Target, phosphoglycolate phosphatase from Prolixibacteraceae: MTNFSHLIFDLDGTLINSKPGLVKSLNHMLRQMGIDLDGELIIDQLIGPPIQDGLKKVLGFNNKQVELGIRLFREYYSQQGLYEGELYAGVLELLEELQQQGKQLFVATSKKDQFMITVLRHFELDRYLIDAQGAGDGGRHTKAGLITELMNRNQVIPSEKVVMIGDTKYDIIGGQANEISTIAVGYGFGNSAELQELEPDYFVDEVEELFELLV

Starting minibinder, 91 residues: DKNLFIILERVRIDMESRAAKFLEKIEDNPEYKERIIEVLDKAAEQLEELREEVEESGDGEGDRWDYLEKFFKVRDDLEDEAEEILEEYEQ

Here is the predicted structure of the unmutated complex.
């Protein structure tokens, strides 16, 4: 049983199963650019890192293609994709219990900050959170940088009582770079073998295990 | 709410940085550069009005997420307007 005081959650793949909306937004982009590829096949590689980096690495886009791709992705995402997902079962109960225990809860996400606000409010997560940090400069922040910004703004000092909880390697790397505890969740979008290879302080396969670990 | 003012200042710096990048792409064309500067000035004025609203609300605590949404919208609108100007210039 852990005794963390400050808990920082990733959003997509950790609190929200947002894959349906993300895949549809990606497929809209791919169709408009004349790319004959099913976004479902690559979406897991694009969730977690800044979208610019993912498009370059996974699709080989140059800078102009990245700019166009992001604009096209956001055409669908901003109108519909934002809302096409659901909370993982047990997440609300977890957040409620942690809040009742006096824990301080945060979100750090590579999602553009405007979209982060919309998503947090749509799923009614905002009422559990002290603060949240998304990508402000068009998504060029590392997860490590986002966590640092969030911690500094809230006067949170690195310690083993601070934890980053996420489903992709970027969450674990980001938490480790900030010298805080890390929990990898296996139920999201990341690859479990990659997560375990990074040696997070804890690994869980289900929200129920996360509840048992934190509560 | 101290964090709202911290975030607002971050948004202001981000807007100035983005406007500067657009200006760098415009070679020796004062009219197009001035249009970018006007977009930045308008956005800065909008942020100042929001800052005053936060101060007048006491701490802004009950509307924290509404204010953040407004801050980010001002910045994003600046970027959209500046991008349109740059596309016109490059035509």
């Amino acid at each position: 049983m852990t005794n963390f005081s400050h808990l920082i959650f990733d959003l997509d793949g950790t609190l929200i199963n947002s894959k349906p909306g993300l895949v549809k937004s990606l497929n809209h982009m791919l169709r408009q650019m004349g790319i004959d590829l099913d976004g479902e096949l690559i979406i897991d590689q694009l969730i977690g890192p800044p979208i610019q980096d993912g498009l370059k690495k996974v699709l080989g886009f140059n800078n102009k293609q990245v700019e166009l791709g992001i604009r096209l992705f956001r055409e669908y995402y901003s109108q519909q994709g934002l809302y096409e997902g659901e909370l993982y079962a047990g997440v609300l109960e977890l957040l409620e219990e942690l809040q009742q225990q006096g824990k301080q809860l945060f979100v750090a996400t590579s999602k553009k900050d405007q979209f982060m606000i919309t998503v947090l409010r749509h799923f009614e997560l905002d009422r559990y959170l002290i603060d949240a940090q998304g990508a402000g400069d068009g998504g060029r922040h590392t997860k490590a940088g986002l966590i640092t910004e969030l911690m500094n703004r809230n006067q949170v000092i690195p310690s083993e009582k601070v934890v980053m909880i996420g489903d992709t390697k970027y969450d674990i790397i980001g938490g480790q770079a900030n010298e805080i505890s890390t929990i990898a969740v296996g139920y999201g979008f990341g690859n479990s073998a990659e997560l375990q290879e990074l040696e997070p302080d804890y690994f869980v396969d289900e929200v129920e295990e996360l509840f048992e670990l934190l509560v | 709410d101290k964090n709202l003012f911290i975030i607002l200042e971050r948004v202001r710096i981000d807007m100035e940085s983005r406007a500067a990048k657009f200006l760098e792409k415009i070679e020796d064309n004062p009219e197009y550069k001035e249009r970018i500067i006007e977009v930045l000035d308008k956005a800065a004025e909008q942020l100042e009005e929001l800052r005053e609203e936060v101060e007048e609300s006491g701490d802004g605590e009950g509307d924290r997420w509404d204010y953040l949404e407004k801050f980010f919208k001002v910045r994003d609108d600046l970027e959209d307007e500046a991008e349109e100007i740059l596309e016109e210039y490059e035509q």

The binder met the target through its first and third helices. On helix 3, Trp65, Leu68 and Phe72 covered a patch around target Ile117, while Arg64, Asp66, Glu69, Arg75 and Asp76 formed salt bridges around it. Helix 1 lay against target Arg153 and reached Glu149 and the loop at Gly136.

All structures and outcomes here were computed by a model, and none was measured in an assay. Each variant was built on and compared with the reference, meaning the best design up to that point.

## Variant 1: positions 3, 18, 68 and 72

When Asn3→Ser + Arg18→Tyr + Leu68→Met + Phe72→Asn was introduced, the predicted complex was weaker. Phe72 had spanned target Asp113, Gln114 and Ile117, whereas the small, polar Asn reached only Gln114. Ser3 lost the hydrogen bond to target Asn154, Tyr18 traded one to Gly136 for packing on Asp137, and Met68 stayed on Ile117. Reduced cover at position 72 was a plausible cause, though it was not isolated.

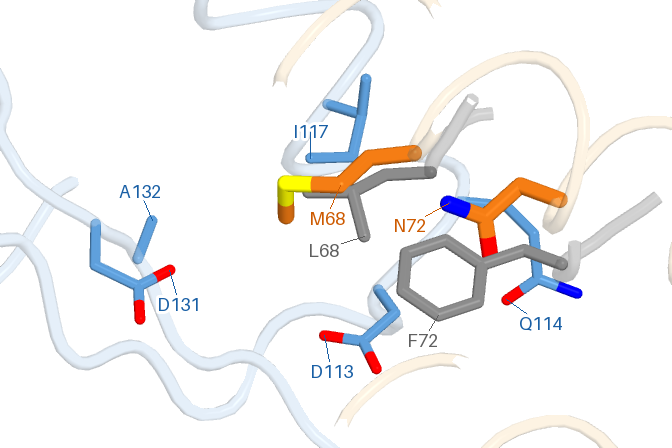
Phe72→Asn and Leu68→Met near target Asp113, Gln114 and Ile117, with old side chains gray, new ones orange and target residues blue. These views use one predicted model apiece and draw its polar contacts as dashes; a bond that most other predictions lack is treated as absent in the text.

## Variant 2: positions 18, 21, 60 and 76

Predicted binding after Arg18→Ile + Lys21→Arg + Gly60→Pro + Asp76→Tyr was stronger, and this became the reference. Lys21 had made no lasting contact, but Arg21 formed a salt bridge with target Asp137. Ile18 packed against that same aspartate, replacing a hydrogen bond to Gly136. Tyr76 gave up a salt bridge with target Lys112 to lie against Gln114, and Pro60 stayed off the interface. A firmer hold on the loop and broader aromatic packing may both have helped.

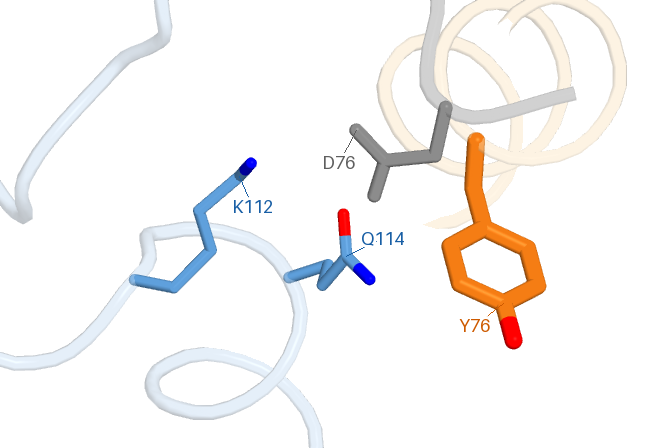
Asp76→Tyr beside target Lys112 and Gln114.

## Variant 3: positions 25, 64, 69 and 75

With Lys25→Arg + Arg64→Leu + Glu69→Met + Arg75→His, modelled binding got much worse. Leu64 could not pair with target Asp131 and only grazed Ile130. Met69 kept the packing on Ile117 but lost the salt bridge to Arg121. His75 let go of Asp113, and Arg25 found no stable partner. Nonpolar contact apparently made a poor substitute for charge pairing here, although the cost could not be divided among the changes.

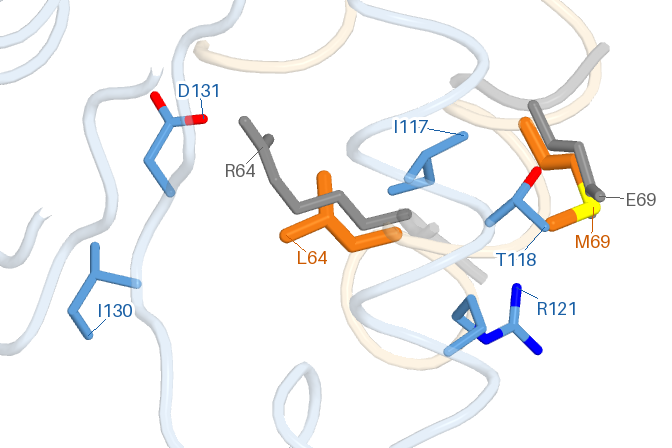
Glu69→Met and Arg64→Leu near target Ile117, Arg121, Ile130 and Asp131.

## Variant 4: positions 3, 64, 72 and 83

The prediction for Asn3→Ser + Arg64→Lys + Phe72→Tyr + Glu83→Asp was essentially no change, so the reference stood. Lys64 still paired with target Asp131, Tyr72 covered the same residues as Phe, and Asp83 kept the salt bridge to Arg71. Ser3 lost Asn154 but held Asp131 and Arg153. Preserving each side chain's character seemed sufficient, which also made Ser3 a less likely culprit in variant 1.

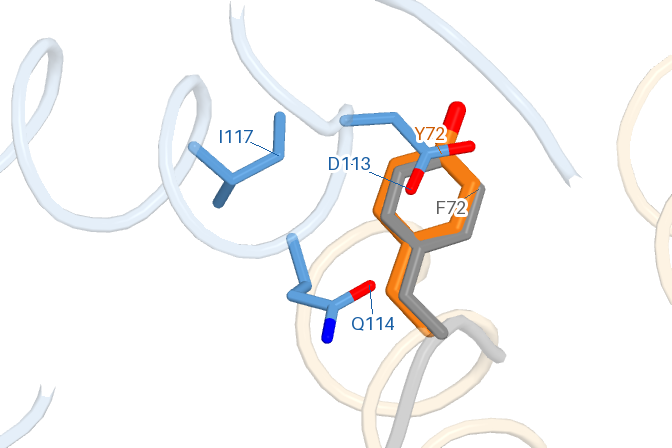
Phe72→Tyr beside target Asp113, Gln114 and Ile117.

## Variant 5: positions 17, 64, 68 and 79

When Ser17→Glu + Arg64→Glu + Leu68→Val + Glu79→Met was introduced, the modelled complex was far weaker, with no reliable placement of the binder. Judging from the reference, the new glutamates at 17 and 64 would have faced target Asp137 and Asp131, inviting repulsion. Val68 offered less reach toward Ile117, and Met79 removed the charge that had paired with Lys112.

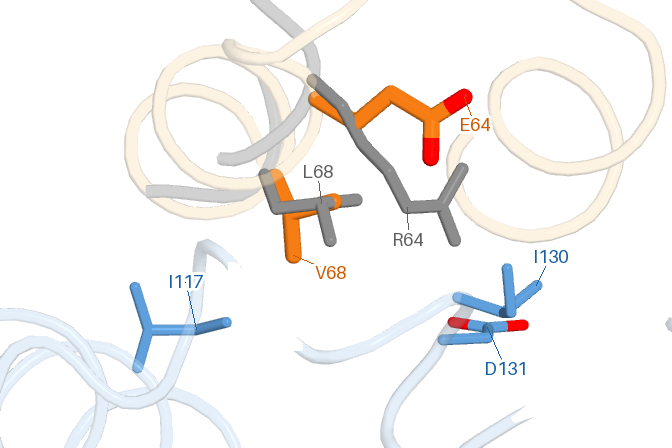
Arg64→Glu and Leu68→Val near target Ile117, Ile130 and Asp131, with the variant overlaid on the earlier design's pose.

## Variant 6: position 75

Binding after Arg75→Ala was predicted to be stronger, and the change was carried into the reference. Arg75 had formed a salt bridge with target Asp113, while Ala made no lasting contact. Binder Arg10 took over Asp113, kept Glu149 and added a hydrogen bond to the Gly134 backbone. Removing the long side chain probably let a better-placed arginine serve this acidic spot. By that reading, the loss in variant 3 came from His75's bulk or from the accompanying changes.

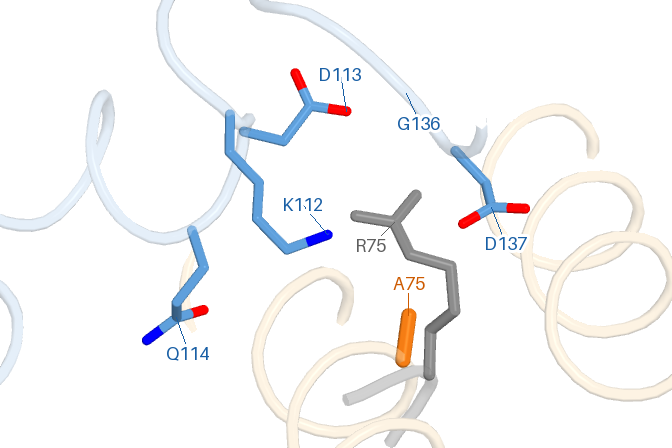
Arg75→Ala near target Lys112, Asp113, Gln114, Gly136 and Asp137.

## Variant 7: position 36

With Ile36→Val, predicted binding stayed about where it was, and the change was not kept. Neither side chain, on helix 2, held any contact with the target. Trimming one carbon there was evidently tolerated.

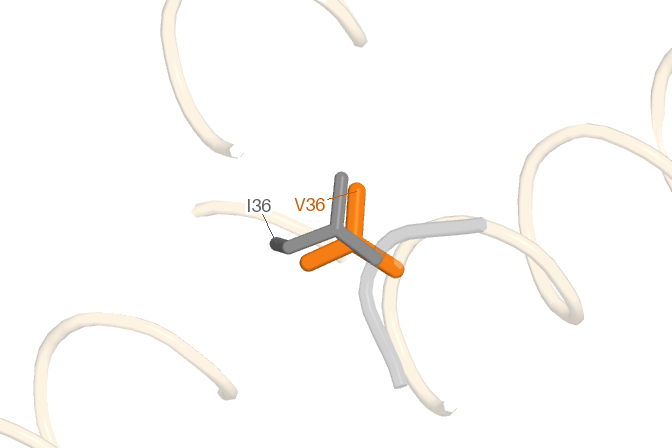
Ile36→Val, with no target residue close enough to draw.

## Variant 8: position 2

The computed result for Lys2→Arg was no real change, leaving the reference in place. The swap preserved a positive charge at the start of helix 1, where neither residue engaged the target.

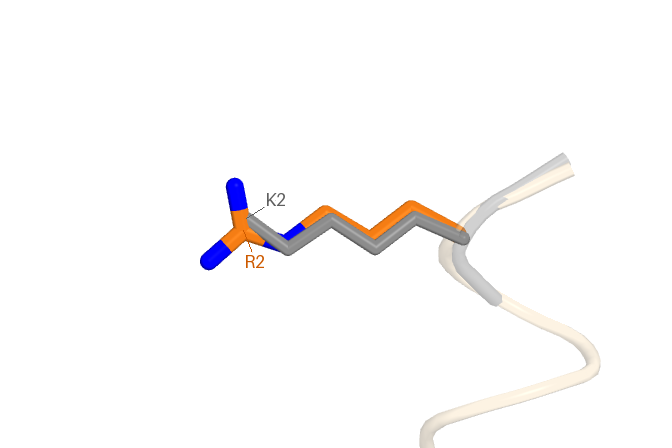
Lys2→Arg, with no target residue within drawing range.

## Variant 9: positions 8, 25, 32 and 84

When Leu8→Asn + Lys25→Leu + Tyr32→His + Glu84→Arg was introduced, the predicted complex was much weaker. Only Lys25 had engaged the target, through a salt bridge with Glu67 that Leu could not make. Binder Asn3 also lost its contacts with Asp131 and Arg153, and Arg10 came close to the like-charged Arg153. The direct contacts explained little of so large a loss. Asn8 or His32 may have disturbed the binder's own packing and displaced helix 1.

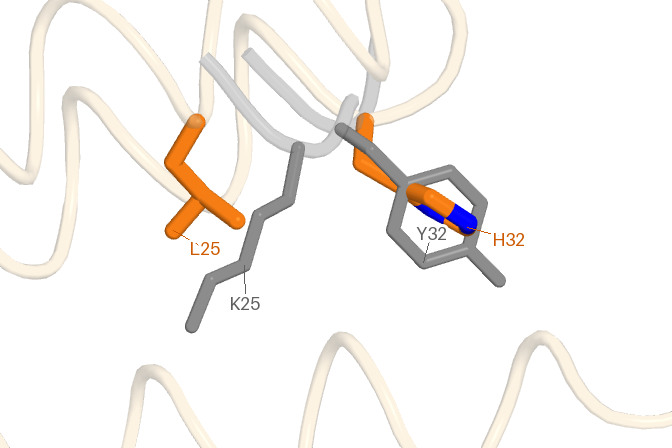
Lys25→Leu and Tyr32→His, with the old binder overlaid on the new pose and no target residue near enough to draw.

## Variant 10: positions 3, 10, 14 and 72

Modelled binding after Asn3→Asp + Arg10→His + Asp14→Glu + Phe72→Arg was far weaker, and the binder shifted. Asp3 lost all of Asn3's contacts. His10 rested on target Arg153 without the salt bridges to Asp113 and Glu149, and Glu14 left the Gly136–Asp137 loop to sit unfavorably near Glu149. Arg72 did pair with Asp113, but it abandoned Ile117 and Gln114 and approached Arg153. The new salt bridge apparently could not repay the disruption along both helices.

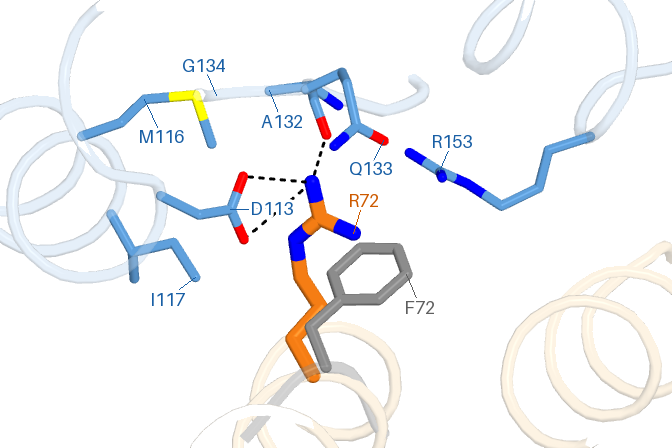
Phe72→Arg near target Asp113, Ile117, Ala132 and Arg153, with the old binder overlaid on the new pose.

## Variant 11: positions 6, 10, 21 and 87

With Ile6→Phe + Arg10→Glu + Arg21→Ile + Glu87→Ala, predicted binding got much worse. Phe6 packed on target Arg153 as Ile had. Glu10, however, lost Arg10's network and put a negative charge beside Glu149. Ile21 lost the salt bridge to Asp137, binder residues 17 and 18 lost their hydrogen bonds to it, and Ala87 released Arg71. Stripping helix 1 of both arginines that faced target acids was the likeliest explanation.

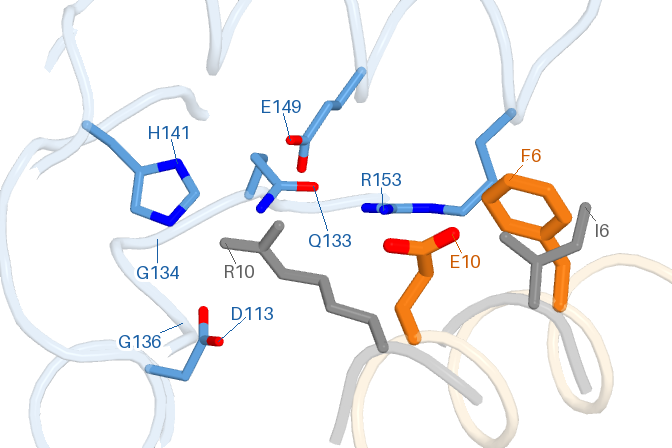
Arg10→Glu and Ile6→Phe near target Asp113, Gly134, Glu149 and Arg153.

## Variant 12: positions 65, 68, 72 and 83

The prediction for Trp65→Tyr + Leu68→Ser + Phe72→Met + Glu83→Phe was a large loss, with no dependable binding arrangement. In the reference, Trp65 had nestled among target Ile117, Arg121, Asp126, Leu129, Asp131 and Ala132, with Leu68 and Phe72 also covering Ile117. A smaller ring, a short polar residue and a flexible chain presumably filled that surface poorly. Phe83 also removed a charged partner for Arg71.

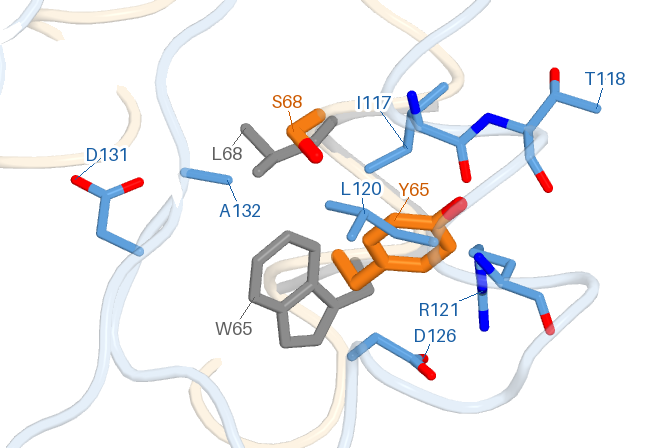
Trp65→Tyr and Leu68→Ser near target Ile117, Arg121, Asp126 and Ala132, with the variant overlaid on the earlier design's pose.

## Variant 13: position 83

When Glu83→Asp was introduced alone, the modelled complex was scarcely different, and the reference stood. The shorter acid lost some packing against target Arg71 but kept the salt bridge. As in variant 4, side-chain length seemed unimportant here while the charge remained.

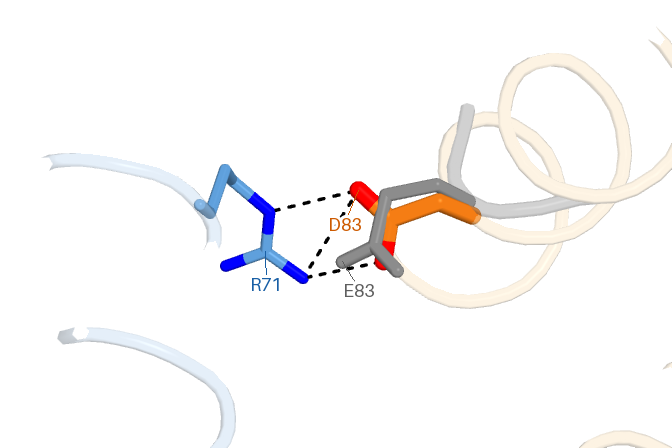
Glu83→Asp beside target Arg71.

## Variant 14: positions 7, 25, 73 and 79

Predicted binding after Ile7→Tyr + Lys25→Phe + Lys73→Arg + Glu79→Met was far weaker, and the binder could not be placed with confidence. Ile7 had packed against target Arg153, where Tyr may have been too bulky. Phe25 removed the charge facing Glu67, and Met79 the one facing Arg74 and Lys112. Lys73 had bonded to Gln114 through its backbone, which Arg could also offer. Met79 had appeared in variant 5 as well, but was never tested alone.

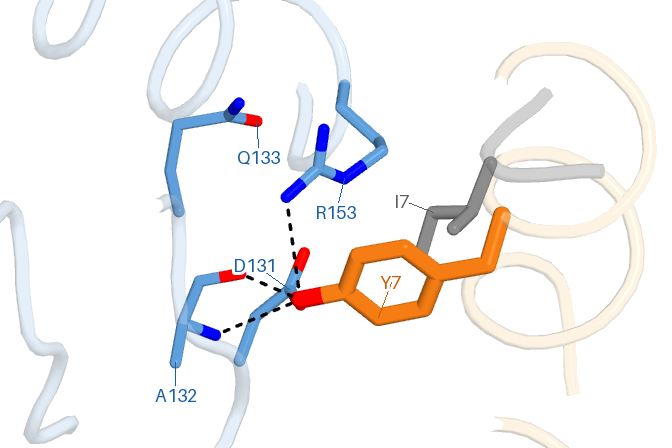
Ile7→Tyr near target Asp131, Ala132, Gln133 and Arg153.

## Variant 15: position 66

With Asp66→Trp, computed binding got worse. Asp66 had formed a salt bridge with target Arg121, which the indole only brushed, and neighboring Trp65 lost its backbone hydrogen bond to that arginine. This single change suggested that an acid suited the edge of the Trp65 site better than more aromatic bulk.

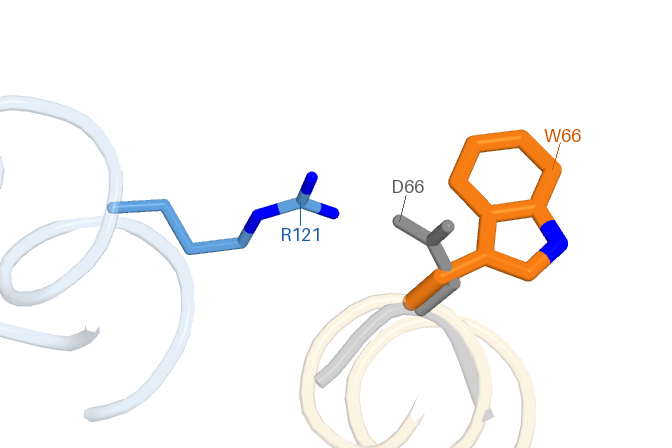
Asp66→Trp beside target Arg121.

## The resulting design

The best design was variant 6, carrying Arg18→Ile + Lys21→Arg + Gly60→Pro + Arg75→Ala + Asp76→Tyr. It was predicted to bind far better than the start, with a confidently modelled interface.

Final sequence: DKNLFIILERVRIDMESIAARFLEKIEDNPEYKERIIEVLDKAAEQLEELREEVEESGDPEGDRWDYLEKFFKVAYDLEDEAEEILEEYEQ

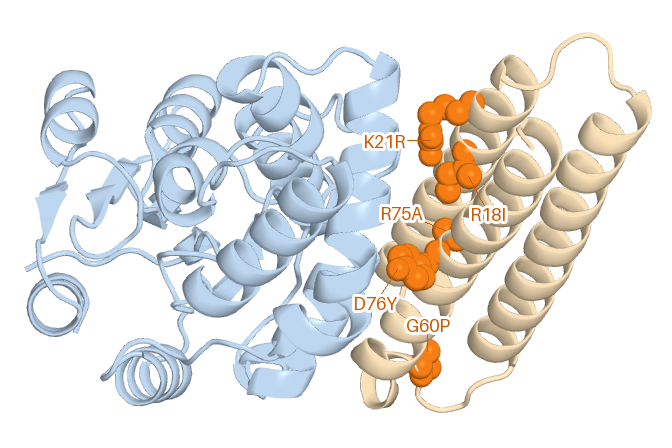
The whole final complex, with the target pale blue, the binder pale orange and side chains that differ from the start shown as orange spheres.

## What the target wants

The predictions favored a nonpolar and aromatic center on helix 3: Trp65 in its broad site, Leu68 on target Ile117, Phe or Tyr at 72, and Tyr76 against Lys112, Gln114 and Phe115. Around it they favored matched charges, with Arg or Lys at 64 for target Asp131, Asp66 and Glu69 for Arg121, Glu79 for Arg74 and Lys112, and acids at 83 and 87 for Arg71.

On helix 1, the favored pattern was a small, neutral hydrogen-bonding residue at 3 and isoleucines at 6 and 7 against target Arg153. Arg10 served Asp113 and Glu149, Ile18 and Arg21 held Asp137, and Lys25 met Glu67. Position 75 did best as a small Ala, apparently leaving Asp113 to Arg10.

The predictions disfavored acids at 10, 17 or 64, where they faced target acids, along with smaller or nonaromatic replacements in the center and nonpolar replacements for the surrounding charges. Among the gains and losses, only Arg75→Ala and Asp66→Trp were isolated, so the other preferences remained inferences from grouped changes and modelled contacts.